The target is glutamate 5-kinase from an unclassified Syntrophaceae bacterium, possibly just one domain of it. The site combines a helix with neighbouring strands and loops, and the binder is a nanobody.

Target sequence: MGTLFIPMAECLSSREYWIAFTLRSRGKLFIDDGARKAILENGKSLLPSGIERVEGEFAVGDPVLVIGSDGKAVAKGLVNYNAQELHKIQGLKSSKIEQVLGYKHYDEVIHRDNMAVQKGQKTRG

Starting nanobody: DVQLVESGGGLVQPGGSLRLSCAASESLSRILLMAWYRQGPGEQRELVAVITLSGSTNYADSVKGRFTISRDNAKNMVYLLMSNLRPEDTAVYYCNRLGKGPWGQGTQVTVSS

The two are predicted to dock like this:
């Protein structure tokens, strides 16, 4: 069985580098075309309304892959909700989170500050 | 902004140990990434260790096996346990939200005989 080896640099690294290359994904979030465009083109956070399917078991703060409608990875990011919570709120507007979960800590499933976009510098922002 | 105050630095002999502390002004239970950086004389600030909210860690190659990052979310503290210290570990050490928010003043670690 091969092991993914990701060398670590001694220089100051961007937050995106650490998220993209250092942390192993614990799951996948499949997103619609609108969310894909918002993330890639406008550097936006991932909201529940953009999520079509949730795979894997993960806790709050775990890294997951964000998969676009074309089946390709768009980003890797740290989730504000665990897998069970996401199964309940996927597809809903953020305004419905409290109604469904009984509480709401964040509007975003993955905040843009905790996301590394796989396509580089297009998301400055 | 979360304010972070580093402490625990000092003068230590090669091979010695220190534990650095970082006190946060707000609850760490919602801060997904915490890190330690260091900046040696005439050098750029470099990332030393990262810890996620769930407890996963990663380290720069130069400190792997010698340094341990930890966090105590109930006490709003992040720690860096440094062992087998070397002269090249001499630096001002900073905790930070992995490049987000303001930097504290740091804590000086000097490794010298």
């Amino acid at each position: 069985m091969g092991t993914l080896f990701i060398p670590m640099a001694e220089c100051l690294s961007s937050r995106e580098y650490w998220i993209a290359f250092t942390l192993r994904s614990r799951g996948k979030l499949f997103i619609d075309d609108g969310a894909r465009k918002a993330i890639l083109e406008n550097g936006k956070s991932l909201l529940p309304s953009g999520i079509e399917r949730v795979e894997g078991e993960f806790a709050v703060g775990d890294p997951v892959l964000v998969i676009g409608s074309d089946g390709k990875a768009v980003a890797k990011g740290l989730v504000n909700y665990n897998a069970q919570e996401l199964h309940k709120i996927q597809g809903l507007k953020s305004s419905k989170i409290e109604q469904v979960l009984g509480y709401k800590h964040y509007d975003e499933v993955i905040h843009r500050d905790n996301m590394a976009v796989q396509k580089g510098q297009k998301t400055r922002g | 902004d979360v304010q972070l105050v580093e402490s625990g630095g000092g003068l230590v002999q090669p091979g010695g140990s220190l534990r650095l502390s970082c006190a946060a002004s707000e609850s760490l239970s919602r801060i997904l990434l915490m890190a330690w950086y260091r900046q040696g004389p005439g050098e750029q600030r470099e990332l030393v260790a990262v810890i996620t909210l769930s407890g996963s860690t990663n380290y720069a190659d130069s400190v792997k096996g010698r340094f341990t990052i930890s966090r105590d979310n109930a006490k709003n503290m992040v720690y860096l346990l440094m062992s087998n210290l070397r002269p090249e570990d001499t630096a001002v050490y900073y905790c930070n939200r992995l490049g987000k928010g303001p930097w504290g003043q740091g804590t000086q670690v000097t490794v010298s005989s």

The target's helix presents R15, W18 and I19, followed by T22 and L23. Nearby lie V60 to D62, L78, and the loop residues Y106, H111, D113 and N114. Numbering is sequential along each chain, not by an antibody scheme.

All structures and binding outcomes here are computed predictions, not laboratory measurements. Each candidate is made from and compared with the template, the best design so far.

## Candidate 1

Do S27→Y and S29→A in CDR1 help, hurt or make no difference?

They make essentially no predicted difference, and the starting design remains the template. Neither position holds a steady target contact before or after. Elsewhere, binder L53 settles against target V60, while binder L33 loses target R15.

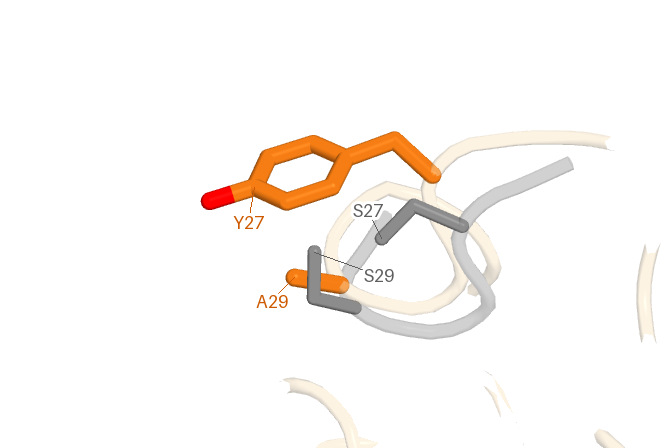
S27→Y and S29→A, with old side chains gray and new ones orange; target residues, blue in other close-ups, are too distant to appear. These views use one predicted model apiece and draw its polar contacts as dashes; only those that persist from model to model count as bonds in the text.

## Candidate 2

Gain, loss or no change from R30→F, N58→V, R97→G and L98→V, spread over all three CDRs?

A large predicted loss. In the template, R30 meets target H105 and Y106, N58 lies against target W18 and T22, and R97 and L98 engage target R15. The candidate cannot be placed reliably, so no single substitution can be blamed.

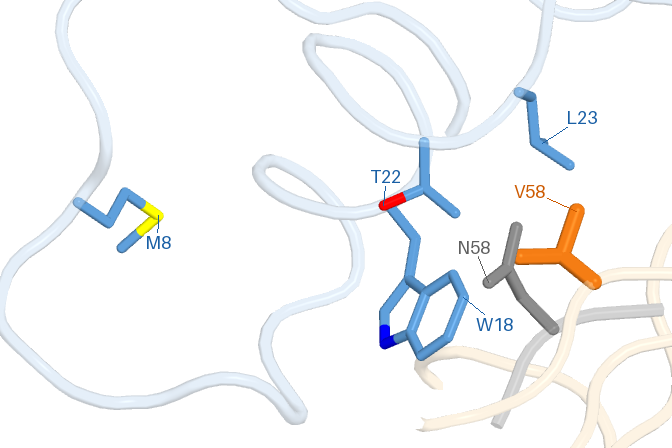
N58→V, with target W18, T22 and L23.

## Candidate 3

Does a candidate with S27→Y, L28→D and S29→A in CDR1 and L53→W in CDR2 outperform the template?

Yes, it is predicted to bind better and becomes the template. The nanobody shifts, bringing Y27 against target Y106. A29 nestles against target Y106 and H111, its backbone hydrogen-bonding to N114. D28 only grazes target Y106, while W53 meets target V60 more fully than leucine did. Binder R30 trades target Y106 for R15 and D113, and CDR2 loses contacts with target D62 and T22.

Y27 and A29 changed little by themselves, so D28, W53 or both probably enable this arrangement.

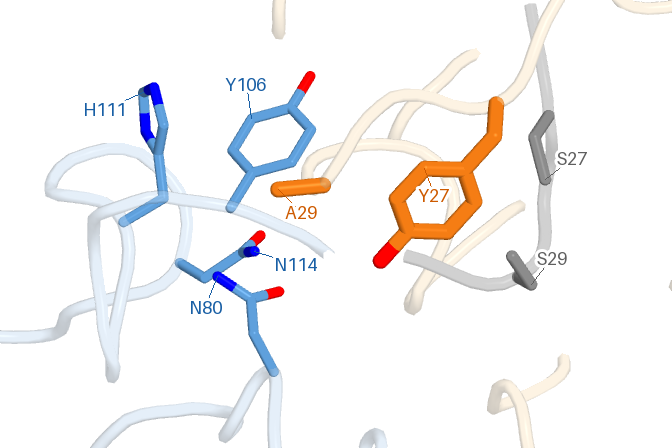
S27→Y and S29→A, with target Y106, H111 and N114.

## Candidate 4

How do D28→I, A29→S, W53→L and S56→I rate: helpful, harmful or neutral?

Harmful to predicted binding, so they are dropped. The pose shifts, and binder positions 27 to 29 lose their hold on target Y106, H111 and N114. In CDR2, L53 still meets target V60 and I56 reaches target R26, apparently too little compensation for releasing that stretch of CDR1.

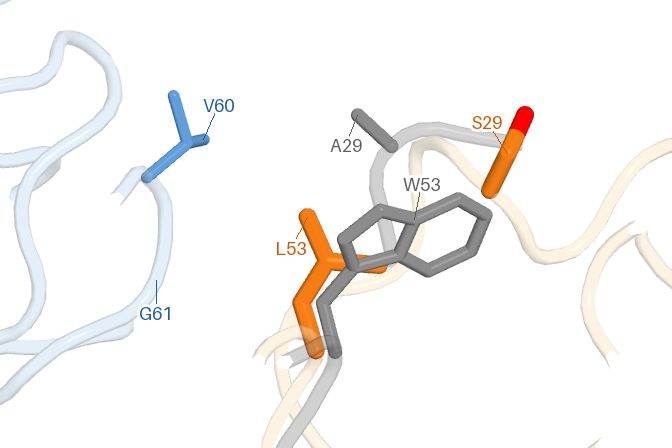
A29→S and W53→L, with target V60 and G61.

## Candidate 5

Do N58→D in CDR2 and R97→F in CDR3 bring a gain, a loss or no change?

A predicted gain, and both enter the template. Position 58 still rests on target W18, and the backbone at 97 still bonds to target R15. Binder W53 adds target G61, while binder R30 loses its salt bridge to target D113. These contacts hardly explain the gain. Both substitutions make the binder less positive, which may ease its approach to target R15.

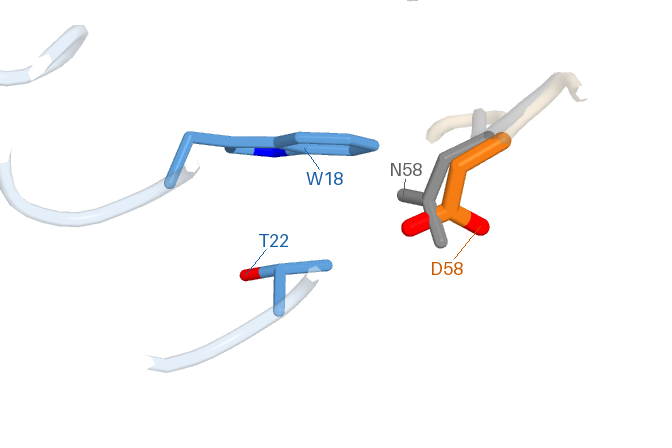
N58→D, with target W18 and T22.

## Candidate 6

Is it true that Y27→S and A29→S improve on the template?

No, predicted binding is far worse. Y27 lies against target Y106 and hydrogen-bonds to it, whereas serine scarcely reaches it. S29 keeps the backbone bond to target N114 but contacts Y106 instead of H111. The pair that was neutral at first now matters, probably because this part of CDR1 has moved against the target.

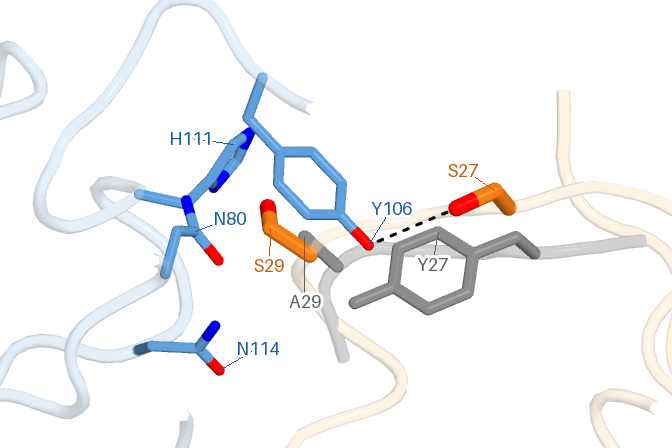
Y27→S and A29→S, with target Y106, H111 and N114.

## Candidate 7

Do Y27→L, A29→F, L33→I and F97→V help, hurt or leave things level?

They hurt predicted binding greatly. In a shifted pose, F29 engages target Y106, H111, D113 and N114. However, L27 only brushes target Y106, I33 loses target W18, and positions 33 and 97 both lose their backbone bonds to target R15. The bulky ring at 29 may gain its contacts by displacing more useful ones.

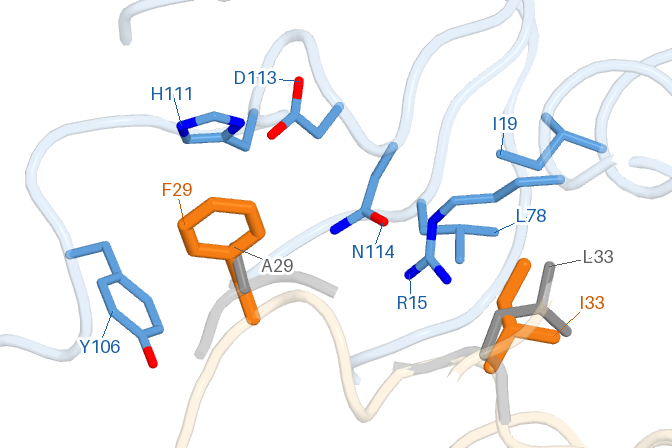
A29→F and L33→I, with target R15, I19, L78, Y106 and H111.

## Candidate 8

Gain, loss or no change from L33→E in CDR1 and L98→K in CDR3?

A large predicted loss, with no dependable binding geometry. Both template leucines cover target R15 and W18, and L33 also reaches target I19 and L78. Burying charges on this largely hydrophobic patch is probably costly, even with an arginine nearby to attract the glutamate.

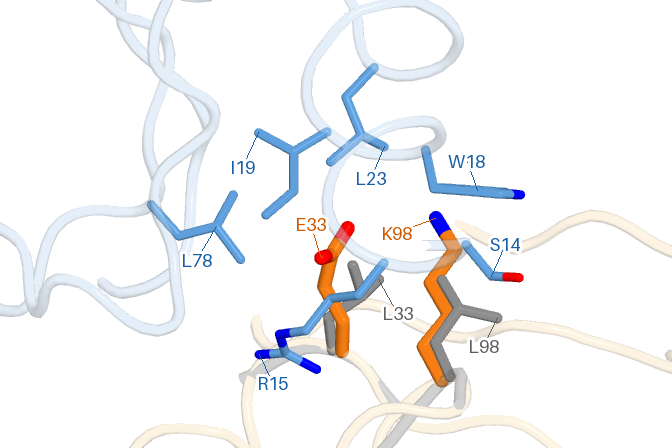
L33→E and L98→K, with target R15, W18, I19 and L78.

## Candidate 9

Does the combination of R30→S, V50→I, D58→P and L98→N beat the template?

No, it is predicted to fall far short, and its placement is uncertain. In the template, R30 lies along target R15 and D113, while V50, D58 and L98 surround target W18. Shortening the arginine and disturbing the tryptophan's surroundings could each contribute.

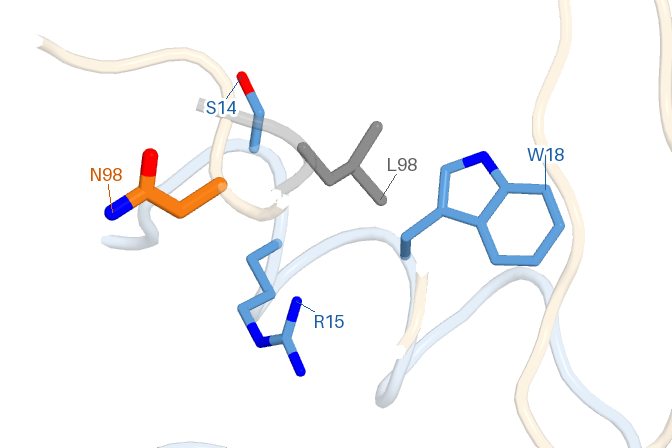
L98→N, with target S14, R15 and W18.

## Candidate 10

Are T52→Y and S54→V in CDR2 helpful, harmful or neutral?

Helpful in the prediction, and both are carried forward. T52 only skims target L23. The longer Y52 lies against target W18 and L23 and hydrogen-bonds to T22 and the W18 backbone. V54 fits against target G61 and D62, where serine made only glancing contact, and framework L47 of the binder meets target W18. Tyrosine seems suited here because it offers a ring for hydrophobic neighbours and a hydroxyl for polar ones.

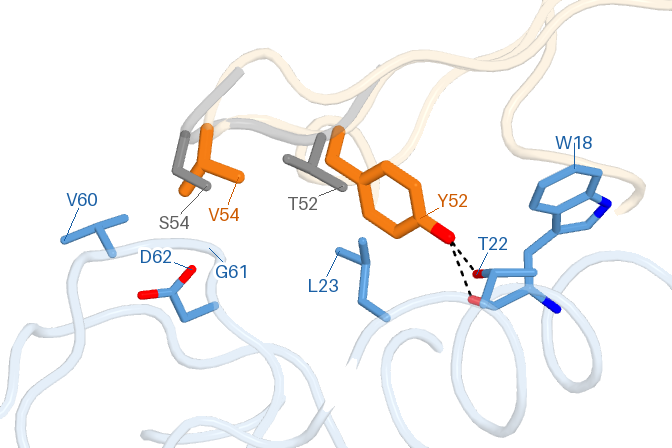
T52→Y and S54→V, with target W18, T22, L23, G61 and D62.

## Candidate 11

Is there a gain, a loss or no change from W53→Y and L98→I?

A predicted gain, giving a new template. Y53 covers target V60 and G61 as tryptophan did, and I98 keeps leucine's contacts with target R15 and W18. A subtler improvement in fit is possible, but the unchanged partners do not explain the result.

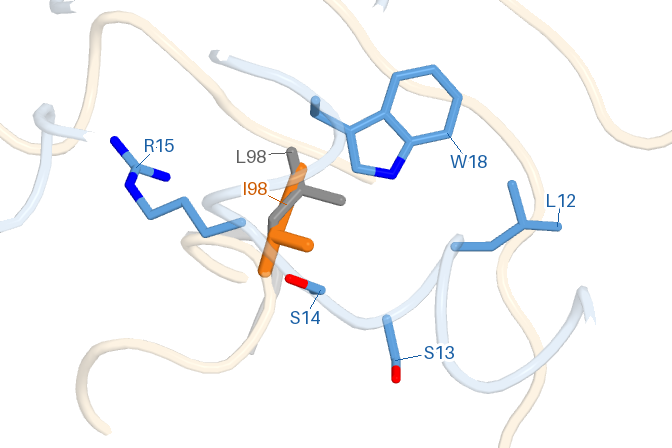
L98→I, with target S14, R15 and W18.

## Candidate 12

Does a candidate carrying Y52→R and F97→L outperform the template?

No, it is predicted to underperform by a wide margin. R52 retains target T22 and L23 but loses both the packing and the hydrogen bond with W18. L97 keeps its backbone bond to target R15. Binder L33 also loses target W18, and binder V54 leaves target G61 and D62. A restored salt bridge between binder R30 and target D113 apparently cannot make up for this.

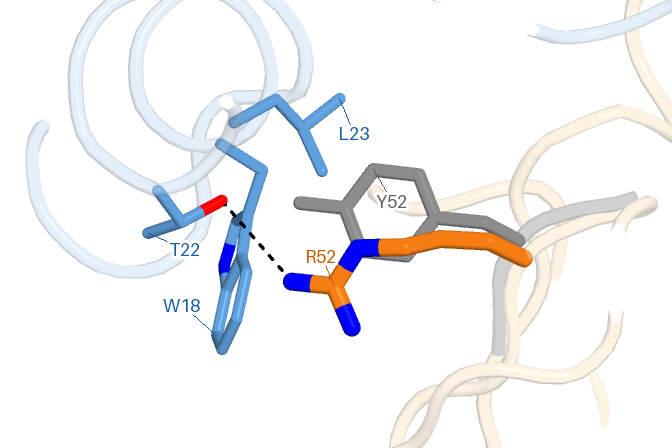
Y52→R, with target W18, T22 and L23.

## Candidate 13

Do Y27→W, D28→Y, Y52→W and F97→Y help, hurt or change nothing?

They hurt greatly, by prediction. Binder positions 27 to 29 lose the backbone bonds they make to target Y106 in the current template, although Y28 reaches target H111. W52 still covers target W18 and L23 but lacks tyrosine's hydrogen bonds, and Y97 loses target R15. Aromatic character alone appears insufficient.

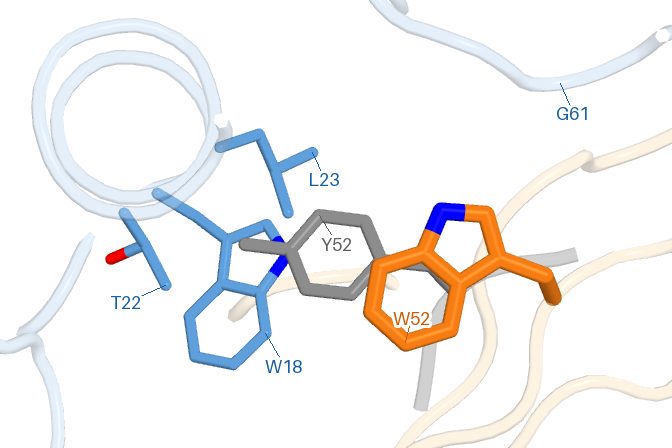
Y52→W, with target W18, T22 and L23.

## Candidate 14

Gain, loss or no change from D28→S and A29→V?

A large predicted loss, leaving no trustworthy pose. In the template, both backbones bond to target Y106, and A29 also engages target H111 and N114. Branched valine may crowd this close approach, and losing aspartate may alter the loop's shape.

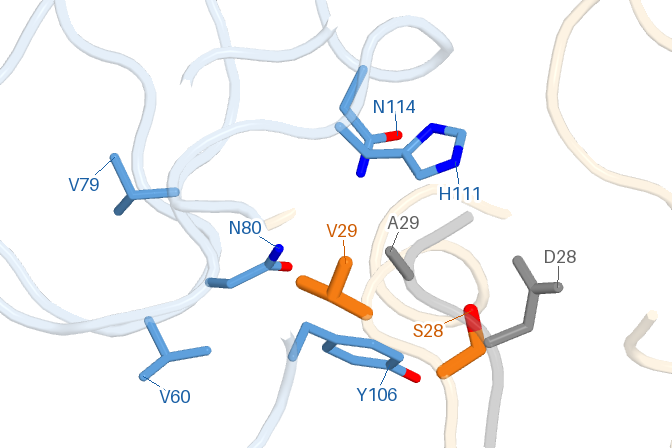
D28→S and A29→V, with target Y106, H111 and N114.

## Candidate 15

Is it true that V50→I, Y53→M, S56→L and K100→R improve on the template?

No, predicted binding is far worse, and the new contacts cannot be assigned. The template has V50 against target W18, Y53 against target V60 and G61, and S56 just within reach of target L23. In CDR3, K100 forms a salt bridge with target D113. The substitutions at 50 and 100 preserve chemistry but add bulk, which might matter, as might losing the ring at 53.

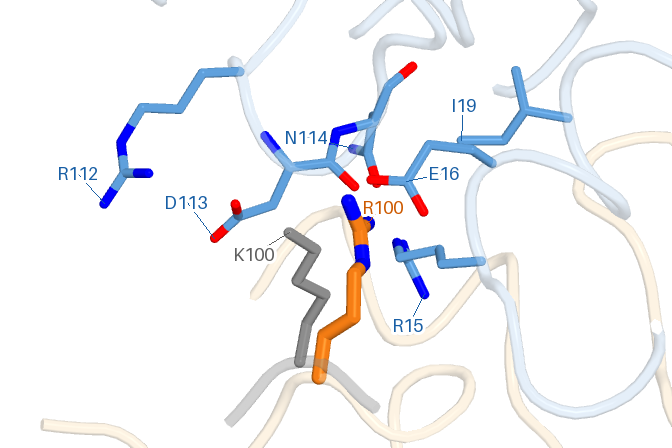
K100→R, with target R15, E16 and D113.

## Candidate 16

How do D28→I and Y53→L rate: helpful, harmful or neutral?

Very harmful in the prediction, with no reliable placement on the target. The template's D28 bonds through its backbone to target Y106, and its Y53 covers target V60 and G61. Candidate 4 also carried I28 and L53 and lost ground, suggesting that the aspartate, the aromatic ring or both support the pose.

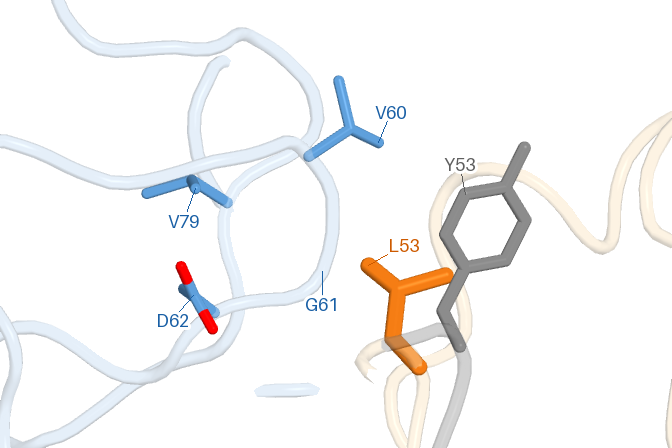
Y53→L, with target V60, G61 and D62.

## The resulting design

Candidate 11 is the best overall, with a confidently modelled interface and far better predicted binding than the start. It carries S27→Y, L28→D, S29→A, T52→Y, L53→Y, S54→V, N58→D, R97→F and L98→I.

Final sequence: DVQLVESGGGLVQPGGSLRLSCAASEYDARILLMAWYRQGPGEQRELVAVIYYVGSTDYADSVKGRFTISRDNAKNMVYLLMSNLRPEDTAVYYCNFIGKGPWGQGTQVTVSS

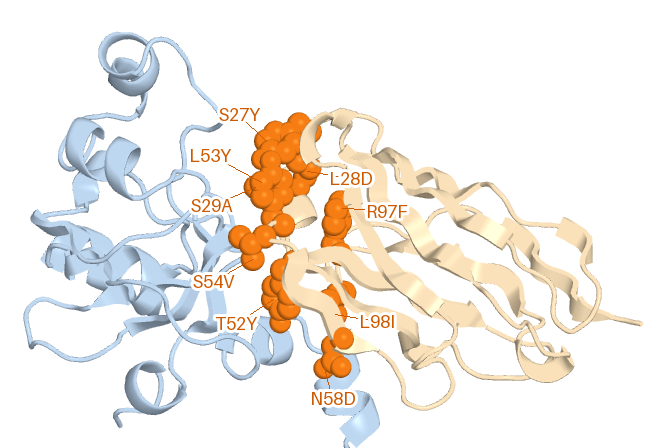
The final complex, with the target pale blue, the binder pale orange and side chains that differ from the start as orange spheres.

## What does this target want from a binder?

The predictions favor hydrophobic cover for the target's helix around R15 and W18, supplied by binder L33, L47, V50 and I98. Binder Y52 adds both a ring and hydrogen bonds at the helix's end. An aromatic residue at 53 and valine at 54 suit the target's V60 to D62 stretch.

In CDR1, they favor tyrosine at 27, aspartate at 28 and a small alanine at 29, with the backbone bonding to target Y106 and N114. Binder R30 and K100 place long, positive side chains by target D113. Binder D58 and F97 are favored together, for less clear reasons.

The predictions argue against charged or polar replacements at binder 33 and 98, larger residues at 29, and replacing Y27, D28, Y52 or F97. Because every candidate changes several residues at once, these preferences are best supported as combinations.